User: What surface does this 65-residue minibinder cover on its target, a transcription regulator TrmB N-terminal domain-containing protein from Candidatus Diapherotrites?

Target: MNSSTLSQKEQDIFALILESWPTSAVEIAEHFGEDLSSRESKKKASTKYSYYLQKLVEKHLLMSKRVGNALIVWPVRAEKLRTIHNILENEVQ

Starting binder: SMTMDEKGMQMAEEMLAKSGLSKRKKAKVRRLVKKVLKILEDFSVKVALIVIGNFANRAIKKLQQ

In silico complex, binder last:
């Protein structure tokens, strides 16, 4: 499986992760404006976004690790992406 | 057929054309996009383009400030 079949939502989530990794489903859900006001709505949002994260892991775009009850994700080849982030922060002025 | 480098630069040029940035700032973004494309040479084209689009957008926003 390769990245040629990414939905727009998957692309939007991956782009957010490029800026915020390591991150989790709840944090991503918060960015996209999901209702997190109750335990029930937070659980629903977490389940929804965990599904997308698992799809991106299956497509080899993300690495993941379970830490307690949270699925924590970061991009495949994070070391190169950190270099790119450093260019953005240090050389764009 | 177009290479990753050509596709990445085309995407960046389209974004720069809409940015309102000066010629000097546009040249800076082009130079940095080329540097980033080199880092991404072993990535798939699709993933590299997502990364370039994200980088270019953020670089343009910083330079518009």
């Amino acid at each position: 499986m390769n990245s040629s079949t990414l939905s727009q939502k998957e692309q939007d989530i991956f782009a957010l992760i490029l800026e915020s990794w390591p991150t989790s489903a709840v944090e991503i859900a918060e960015h996209f404006g999901e209702d997190l006001s109750s335990r029930e709505s937070k659980k629903k949002a977490s389940t929804k976004y965990s599904y997308y994260l698992q799809k991106l892991v299956e497509k080899h775009l993300l690495m993941s690790k379970r830490v307690g009850n949270a699925l924590i994700v970061w991009p495949v080849r994070a070391e190169k992406l950190r270099t790119i982030h450093n260019i953005l922060e240090n050389e764009v002025q | 057929s177009m290479t990753m480098d050509e596709k990445g630069m085309q995407m960046a040029e389209e974004m720069l054309a809409k940015s309102g940035l000066s010629k000097r700032k546009k040249a800076k973004v082009r130079r940095l996009v080329k540097k980033v494309l080199k880092i991404l040479e072993d990535f798939s084209v699709k993933v590299a383009l997502i990364v370039i689009g994200n980088f270019a957008n953020r670089a343009i926003k910083k330079l518009q400030q």

Advisor: It covers a mostly helical surface where the target's hydrophobic Phe14, Leu18, Leu81, Ile84, Ile87 and Leu88 are bordered by charged Glu19, Arg77, Lys80 and Glu91. The binder meets it with helices 2 and 3 and the loop between them. All structures and binding effects here are computed, not measured.

User: In what direction, if any, would Lys28Arg move binding?

Advisor: Predicted binding stays put. Lys28, on binder helix 2, hydrogen-bonds to the target backbone at Glu91 and Gln93. Arginine keeps the charge and the bond to Gln93, so the bond to Glu91 appears dispensable. The starting sequence remains the working design.

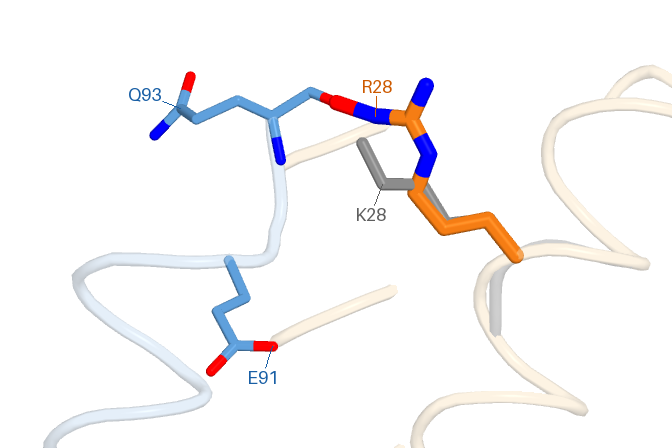
Lys28Arg near target Glu91 and Gln93, with the old binder overlaid on the new pose, the old side chain gray, the new one orange and target residues blue. Dashes in these pictures mark polar contacts in a single prediction; the text counts only contacts that most of the models share.

User: Would Val36Tyr leave the binder binding any differently?

Advisor: Yes, far more weakly in the prediction. Val36, on helix 2, rests against target Ile84. The tyrosine variant cannot be placed reliably, so its contacts are unknown, though a large ring plausibly crowds a space suited to valine. Val36 stays.

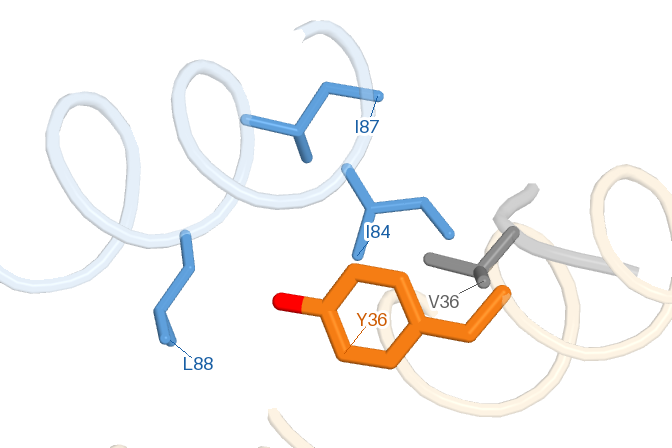
Val36Tyr with target Ile84, Ile87 and Leu88.

User: Is complex formation favoured or disfavoured by Phe55Tyr?

Advisor: Favoured, as modelled. On helix 3, Phe55 lies against target Ile84, Ile87 and Leu88. Tyrosine trades Ile87 for His85, while binder Leu32 shifts from target Glu91 onto Ile87 and Leu88. A ring with a polar tip may suit this boundary between hydrophobic side chains and histidine. Tyr55 enters the working design.

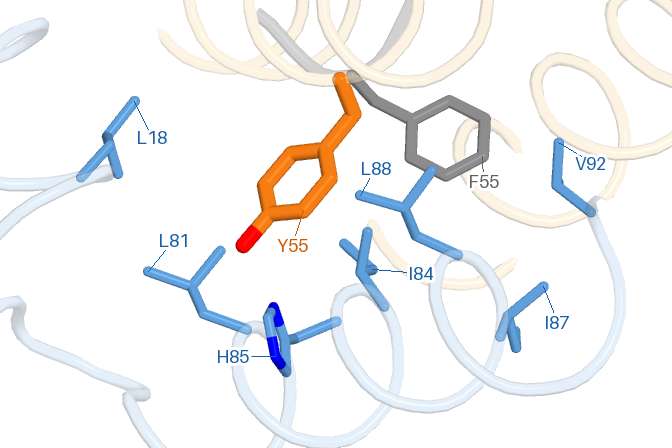
Phe55Tyr among target residues including Ile84, His85, Ile87 and Leu88.

User: Describe the change in predicted affinity resulting from Gly8Ala+Lys46Glu.

Advisor: Predicted affinity rises. Position 8, on helix 1, has no lasting target contact before or after. On helix 3, Lys46 grazes target Ser3 and Gln11, whereas glutamate brushes Ser4 and Thr5. Alanine may steady its helix, and glutamate may suit the nearby hydroxyls, but this trial cannot separate their effects. Both carry forward.

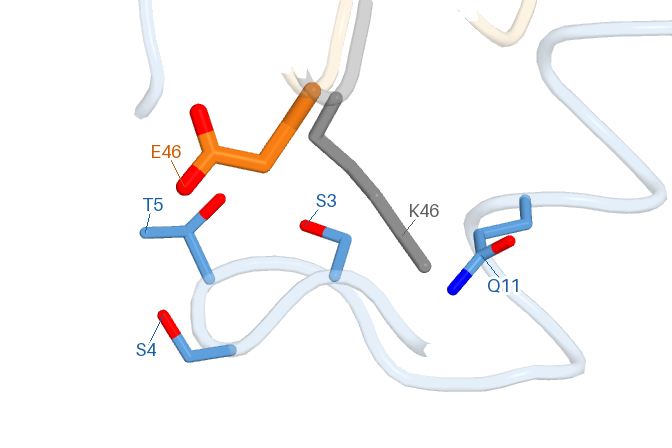
Lys46Glu with target Ser3, Ser4, Thr5 and Gln11.

User: What is the expected affinity change for the Ile39His variant?

Advisor: A large predicted decrease. Ile39, on helix 2, nestles against target Lys80 and Ile84, and its backbone hydrogen-bonds to Lys80. Histidine leaves Lys80 to sit against Thr83 and Ile84, and binder Leu32 loses target Val92. The ring may change how the helix seats. Ile39 stays.

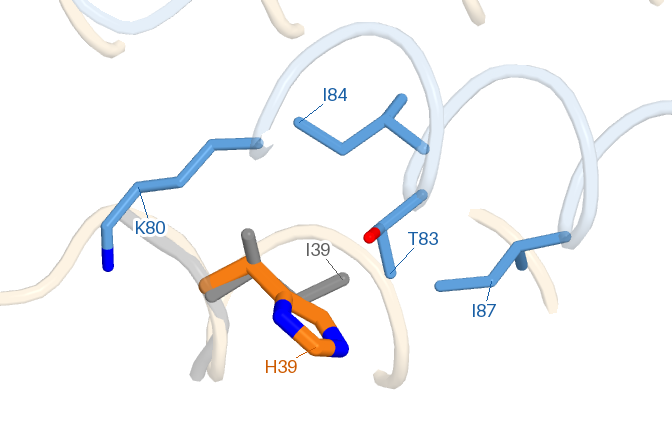
Ile39His with target Lys80, Thr83, Ile84 and Ile87.

User: Which way, if at all, would Ile39Glu move binding?

Advisor: Sharply downward, by prediction. Glutamate forms a salt bridge with target Lys80, but binder Asp42 loses its own bridge to that lysine. As with histidine, packing shifts from target Lys80 to Thr83, and binder Leu32 parts from target Val92. The new charge pair apparently cannot offset the rearrangement, so isoleucine is retained.

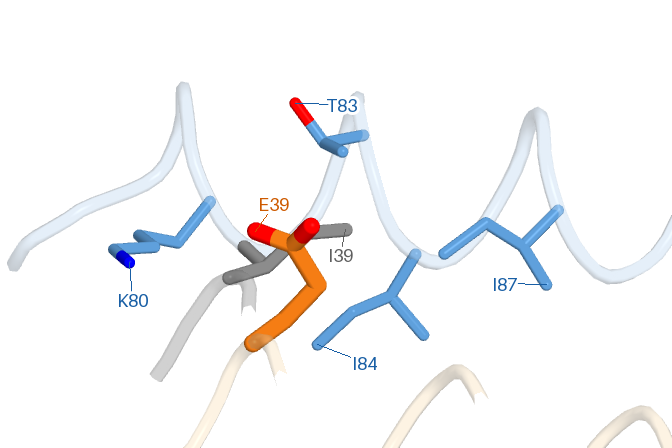
Ile39Glu with target Lys80, Thr83, Ile84 and Ile87.

User: Would the Gly53Arg variant bind any differently from the working design?

Advisor: Yes, it is predicted to bind more strongly. Neither residue at this helix 3 position holds a steady target contact, so contacts do not explain the gain. Replacing flexible glycine may stabilise the helix. Arg53 is kept.

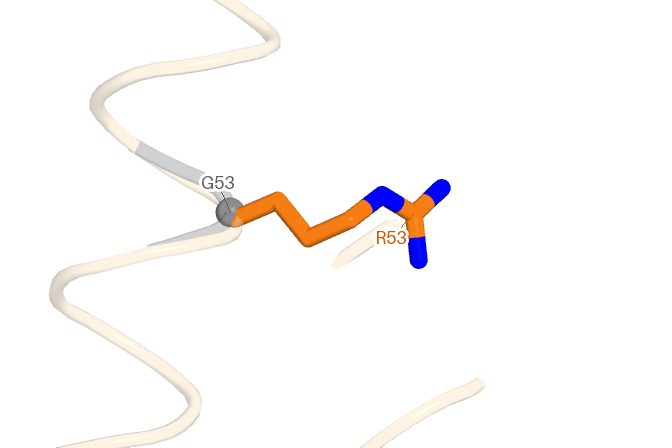
Gly53Arg, with no target residue close enough to draw.

User: Does Gln64Lys favour or disfavour complex formation?

Advisor: Neither; modelled formation is essentially unaffected. Near the end of helix 3, neither glutamine nor lysine engages the target consistently, so the added charge has no evident partner there. Gln64 stays.

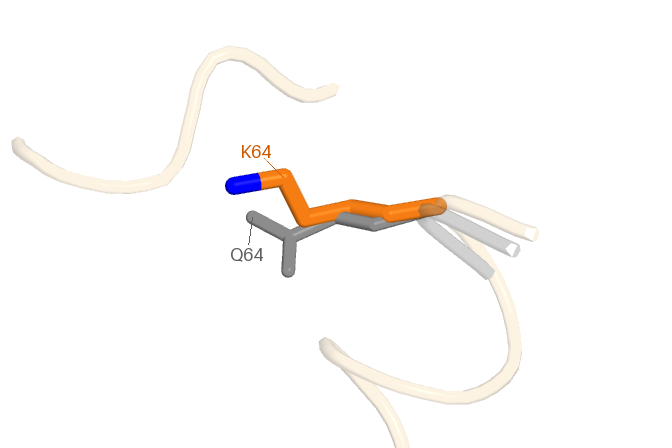
Gln64Lys, with no target residue near enough to show.

User: Describe what Glu46Arg does to predicted affinity.

Advisor: Predicted affinity falls. In the current working design, binder Glu46 sits snugly against target Ser4, Thr5 and Leu6, hydrogen-bonding to the Ser4 and Thr5 side chains and the Thr5 and Leu6 backbone. Arginine manages only a bond to the Ser4 backbone and contact with Leu6. This loop probably prefers a carboxylate, which can accept bonds from its hydroxyls and amides. Glu46 stays.

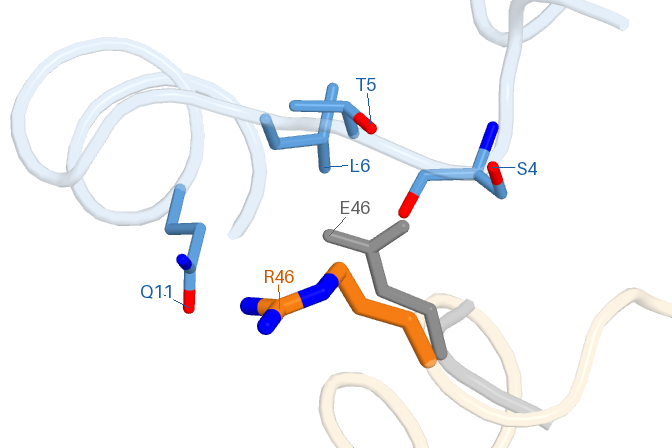
Glu46Arg with target Ser4, Thr5, Leu6 and Gln11.

User: What affinity change is expected for Glu46Ala+Tyr55Lys?

Advisor: A large decrease is expected. The binder adopts a different pose, with Ala46 no longer holding the target's N-terminal loop. Where Tyr55 meets target Ile84, His85 and Leu88, lysine instead bonds to the backbone of Ser20 and Pro22 and pairs with Glu27. Losing either the carboxylate or the ring could be responsible, and neither substitution is kept.

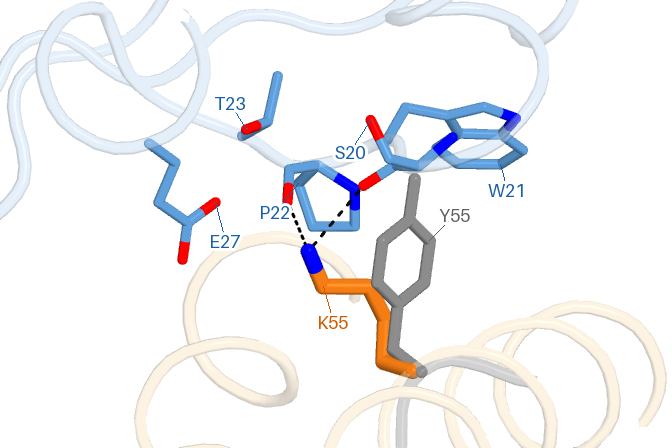
Tyr55Lys near target Ser20, Pro22 and Glu27, with the old binder overlaid on the new pose.

User: In what direction, if any, would Lys62Pro move binding?

Advisor: Steeply downward, as computed. Lys62, on helix 3, hydrogen-bonds to the target backbone at Leu88, Glu89 and Val92 and leans on Val92. Proline still touches Val92 but makes none of those bonds, and it probably distorts the helix too. Lys62 stays.

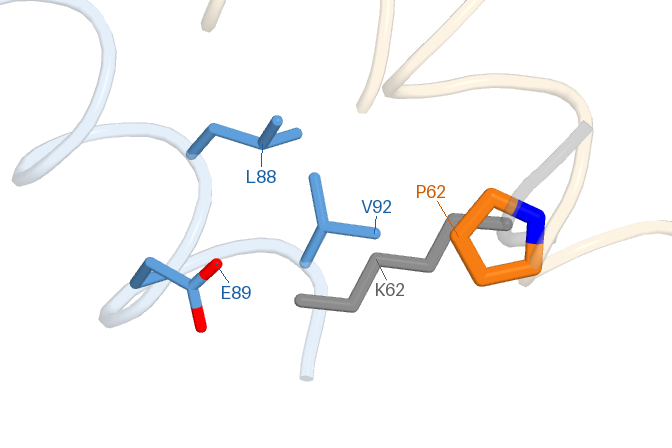
Lys62Pro with target Leu88, Glu89 and Val92.

User: Would Gln10Lys leave the binder binding any differently?

Advisor: No, predicted binding is much the same. This helix 1 position has no persistent target contact with either side chain, which fits the lack of effect. Gln10 stays.

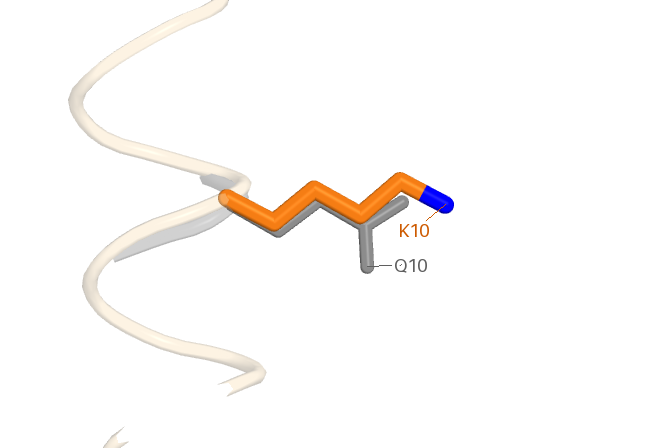
Gln10Lys, with no target residue within drawing range.

User: Is complex formation favoured or disfavoured by Asn54Val?

Advisor: Favoured, in the prediction. Asn54, on helix 3, touches target Leu18 and Glu19 and hydrogen-bonds to Glu19 and the Ala15 backbone. Valine gives up those bonds and fits against Ala15, Leu18 and Glu19. Binder Ile50 also reaches target Ala15, and binder Ala59 meets target Val92. Nonpolar packing seems worth more here than hydrogen bonds that must compete with water. Val54 joins the working design.

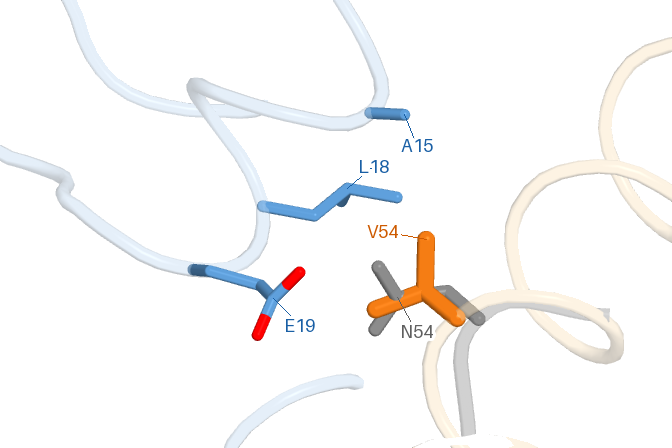
Asn54Val with target Ala15, Leu18 and Glu19.

User: Describe the change in predicted affinity resulting from Ile39Asp.

Advisor: Predicted affinity holds about steady. Aspartate preserves isoleucine's packing against target Lys80 and Ile84 and has a salt bridge to Lys80 in place of the backbone bond, while binder Asp42 loses its bridge to target Arg77. Histidine and glutamate both slip toward target Thr83, so fit may matter more than hydrophobicity, although those trials use an earlier working design. Ile39 stays.

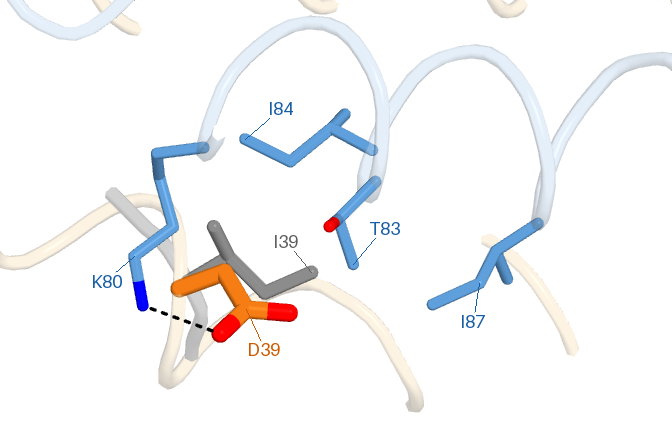
Ile39Asp with target Lys80, Thr83, Ile84 and Ile87.

User: What is the expected affinity change for the Ser44Leu variant?

Advisor: None to speak of is expected. In the loop before binder helix 3, neither serine nor leucine settles against the target, so the extra hydrophobic surface apparently goes unused. Ser44 stays.

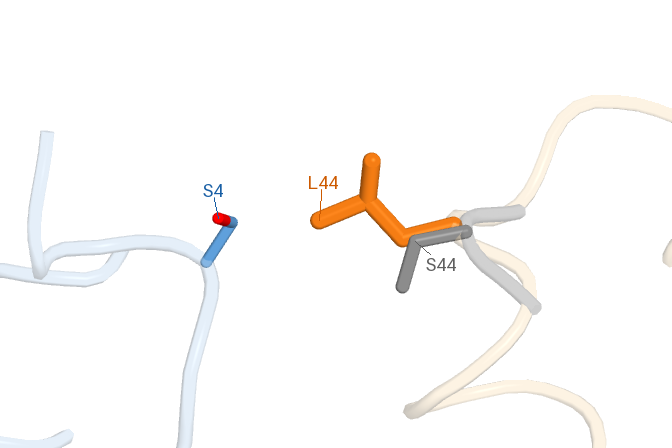
Ser44Leu with target Ser4.

User: Which way, if at all, would Thr3Ser move binding?

Advisor: Computed binding stays about level. The substitution removes a methyl group from the binder's N-terminal loop, where neither residue keeps contact with the target. Thr3 stays.

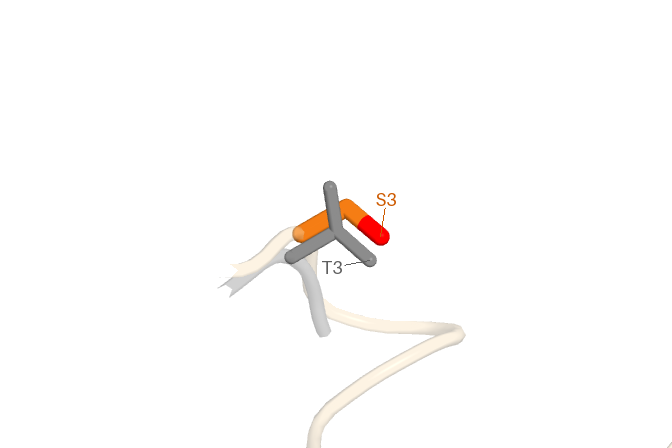
Thr3Ser, with no target residue close enough to draw.

User: Which design is best overall?

Advisor: The one carrying Gly8Ala+Lys46Glu+Gly53Arg+Asn54Val+Phe55Tyr. Its predicted binding is far better than the starting binder's, and its interface is modelled with confidence.

Final binder: SMTMDEKAMQMAEEMLAKSGLSKRKKAKVRRLVKKVLKILEDFSVEVALIVIRVYANRAIKKLQQ

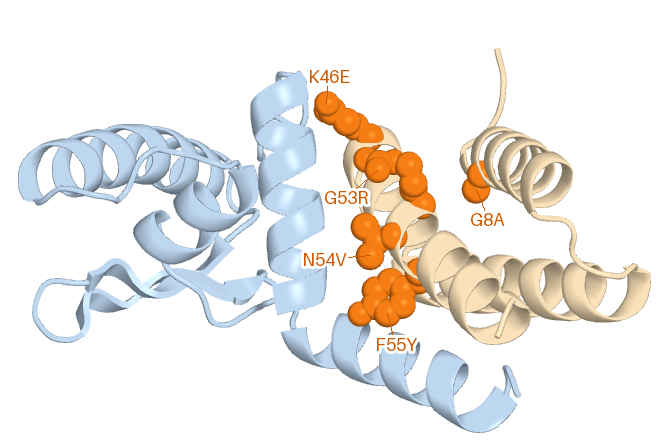
The whole final complex, with the target pale blue, the binder pale orange and side chains that differ from the start as orange spheres.

User: What does this target want from a binder?

Advisor: The predictions favour a hydrophobic centre. On binder helix 2, Leu32, Val36, Ile39 and Leu40 cover the stretch from target Lys80 to Val92. On helix 3, Val47, Ile50, Val51 and Val54 cover the patch around target Phe14, Ala15 and Leu18, with valine preferred over asparagine at 54. Binder position 55 does best with tyrosine, against target Ile84 and His85.

Around the rim, they favour matched polar groups: binder Glu46 accepting hydrogen bonds from the target's N-terminal loop, and binder Lys62 donating them to its C-terminal backbone. Binder Lys35 also pairs with target Glu91, and binder Asp42 with target Arg77 and Lys80, though no trial substitutes either. Away from the contacts, replacing a helical glycine can help, as at binder position 53, while the other isolated changes there make little difference.

The predictions argue against a bulky ring at binder position 36, histidine or glutamate at 39 (where aspartate is tolerated), arginine at 46, proline at 62, and giving up Glu46 and Tyr55 together.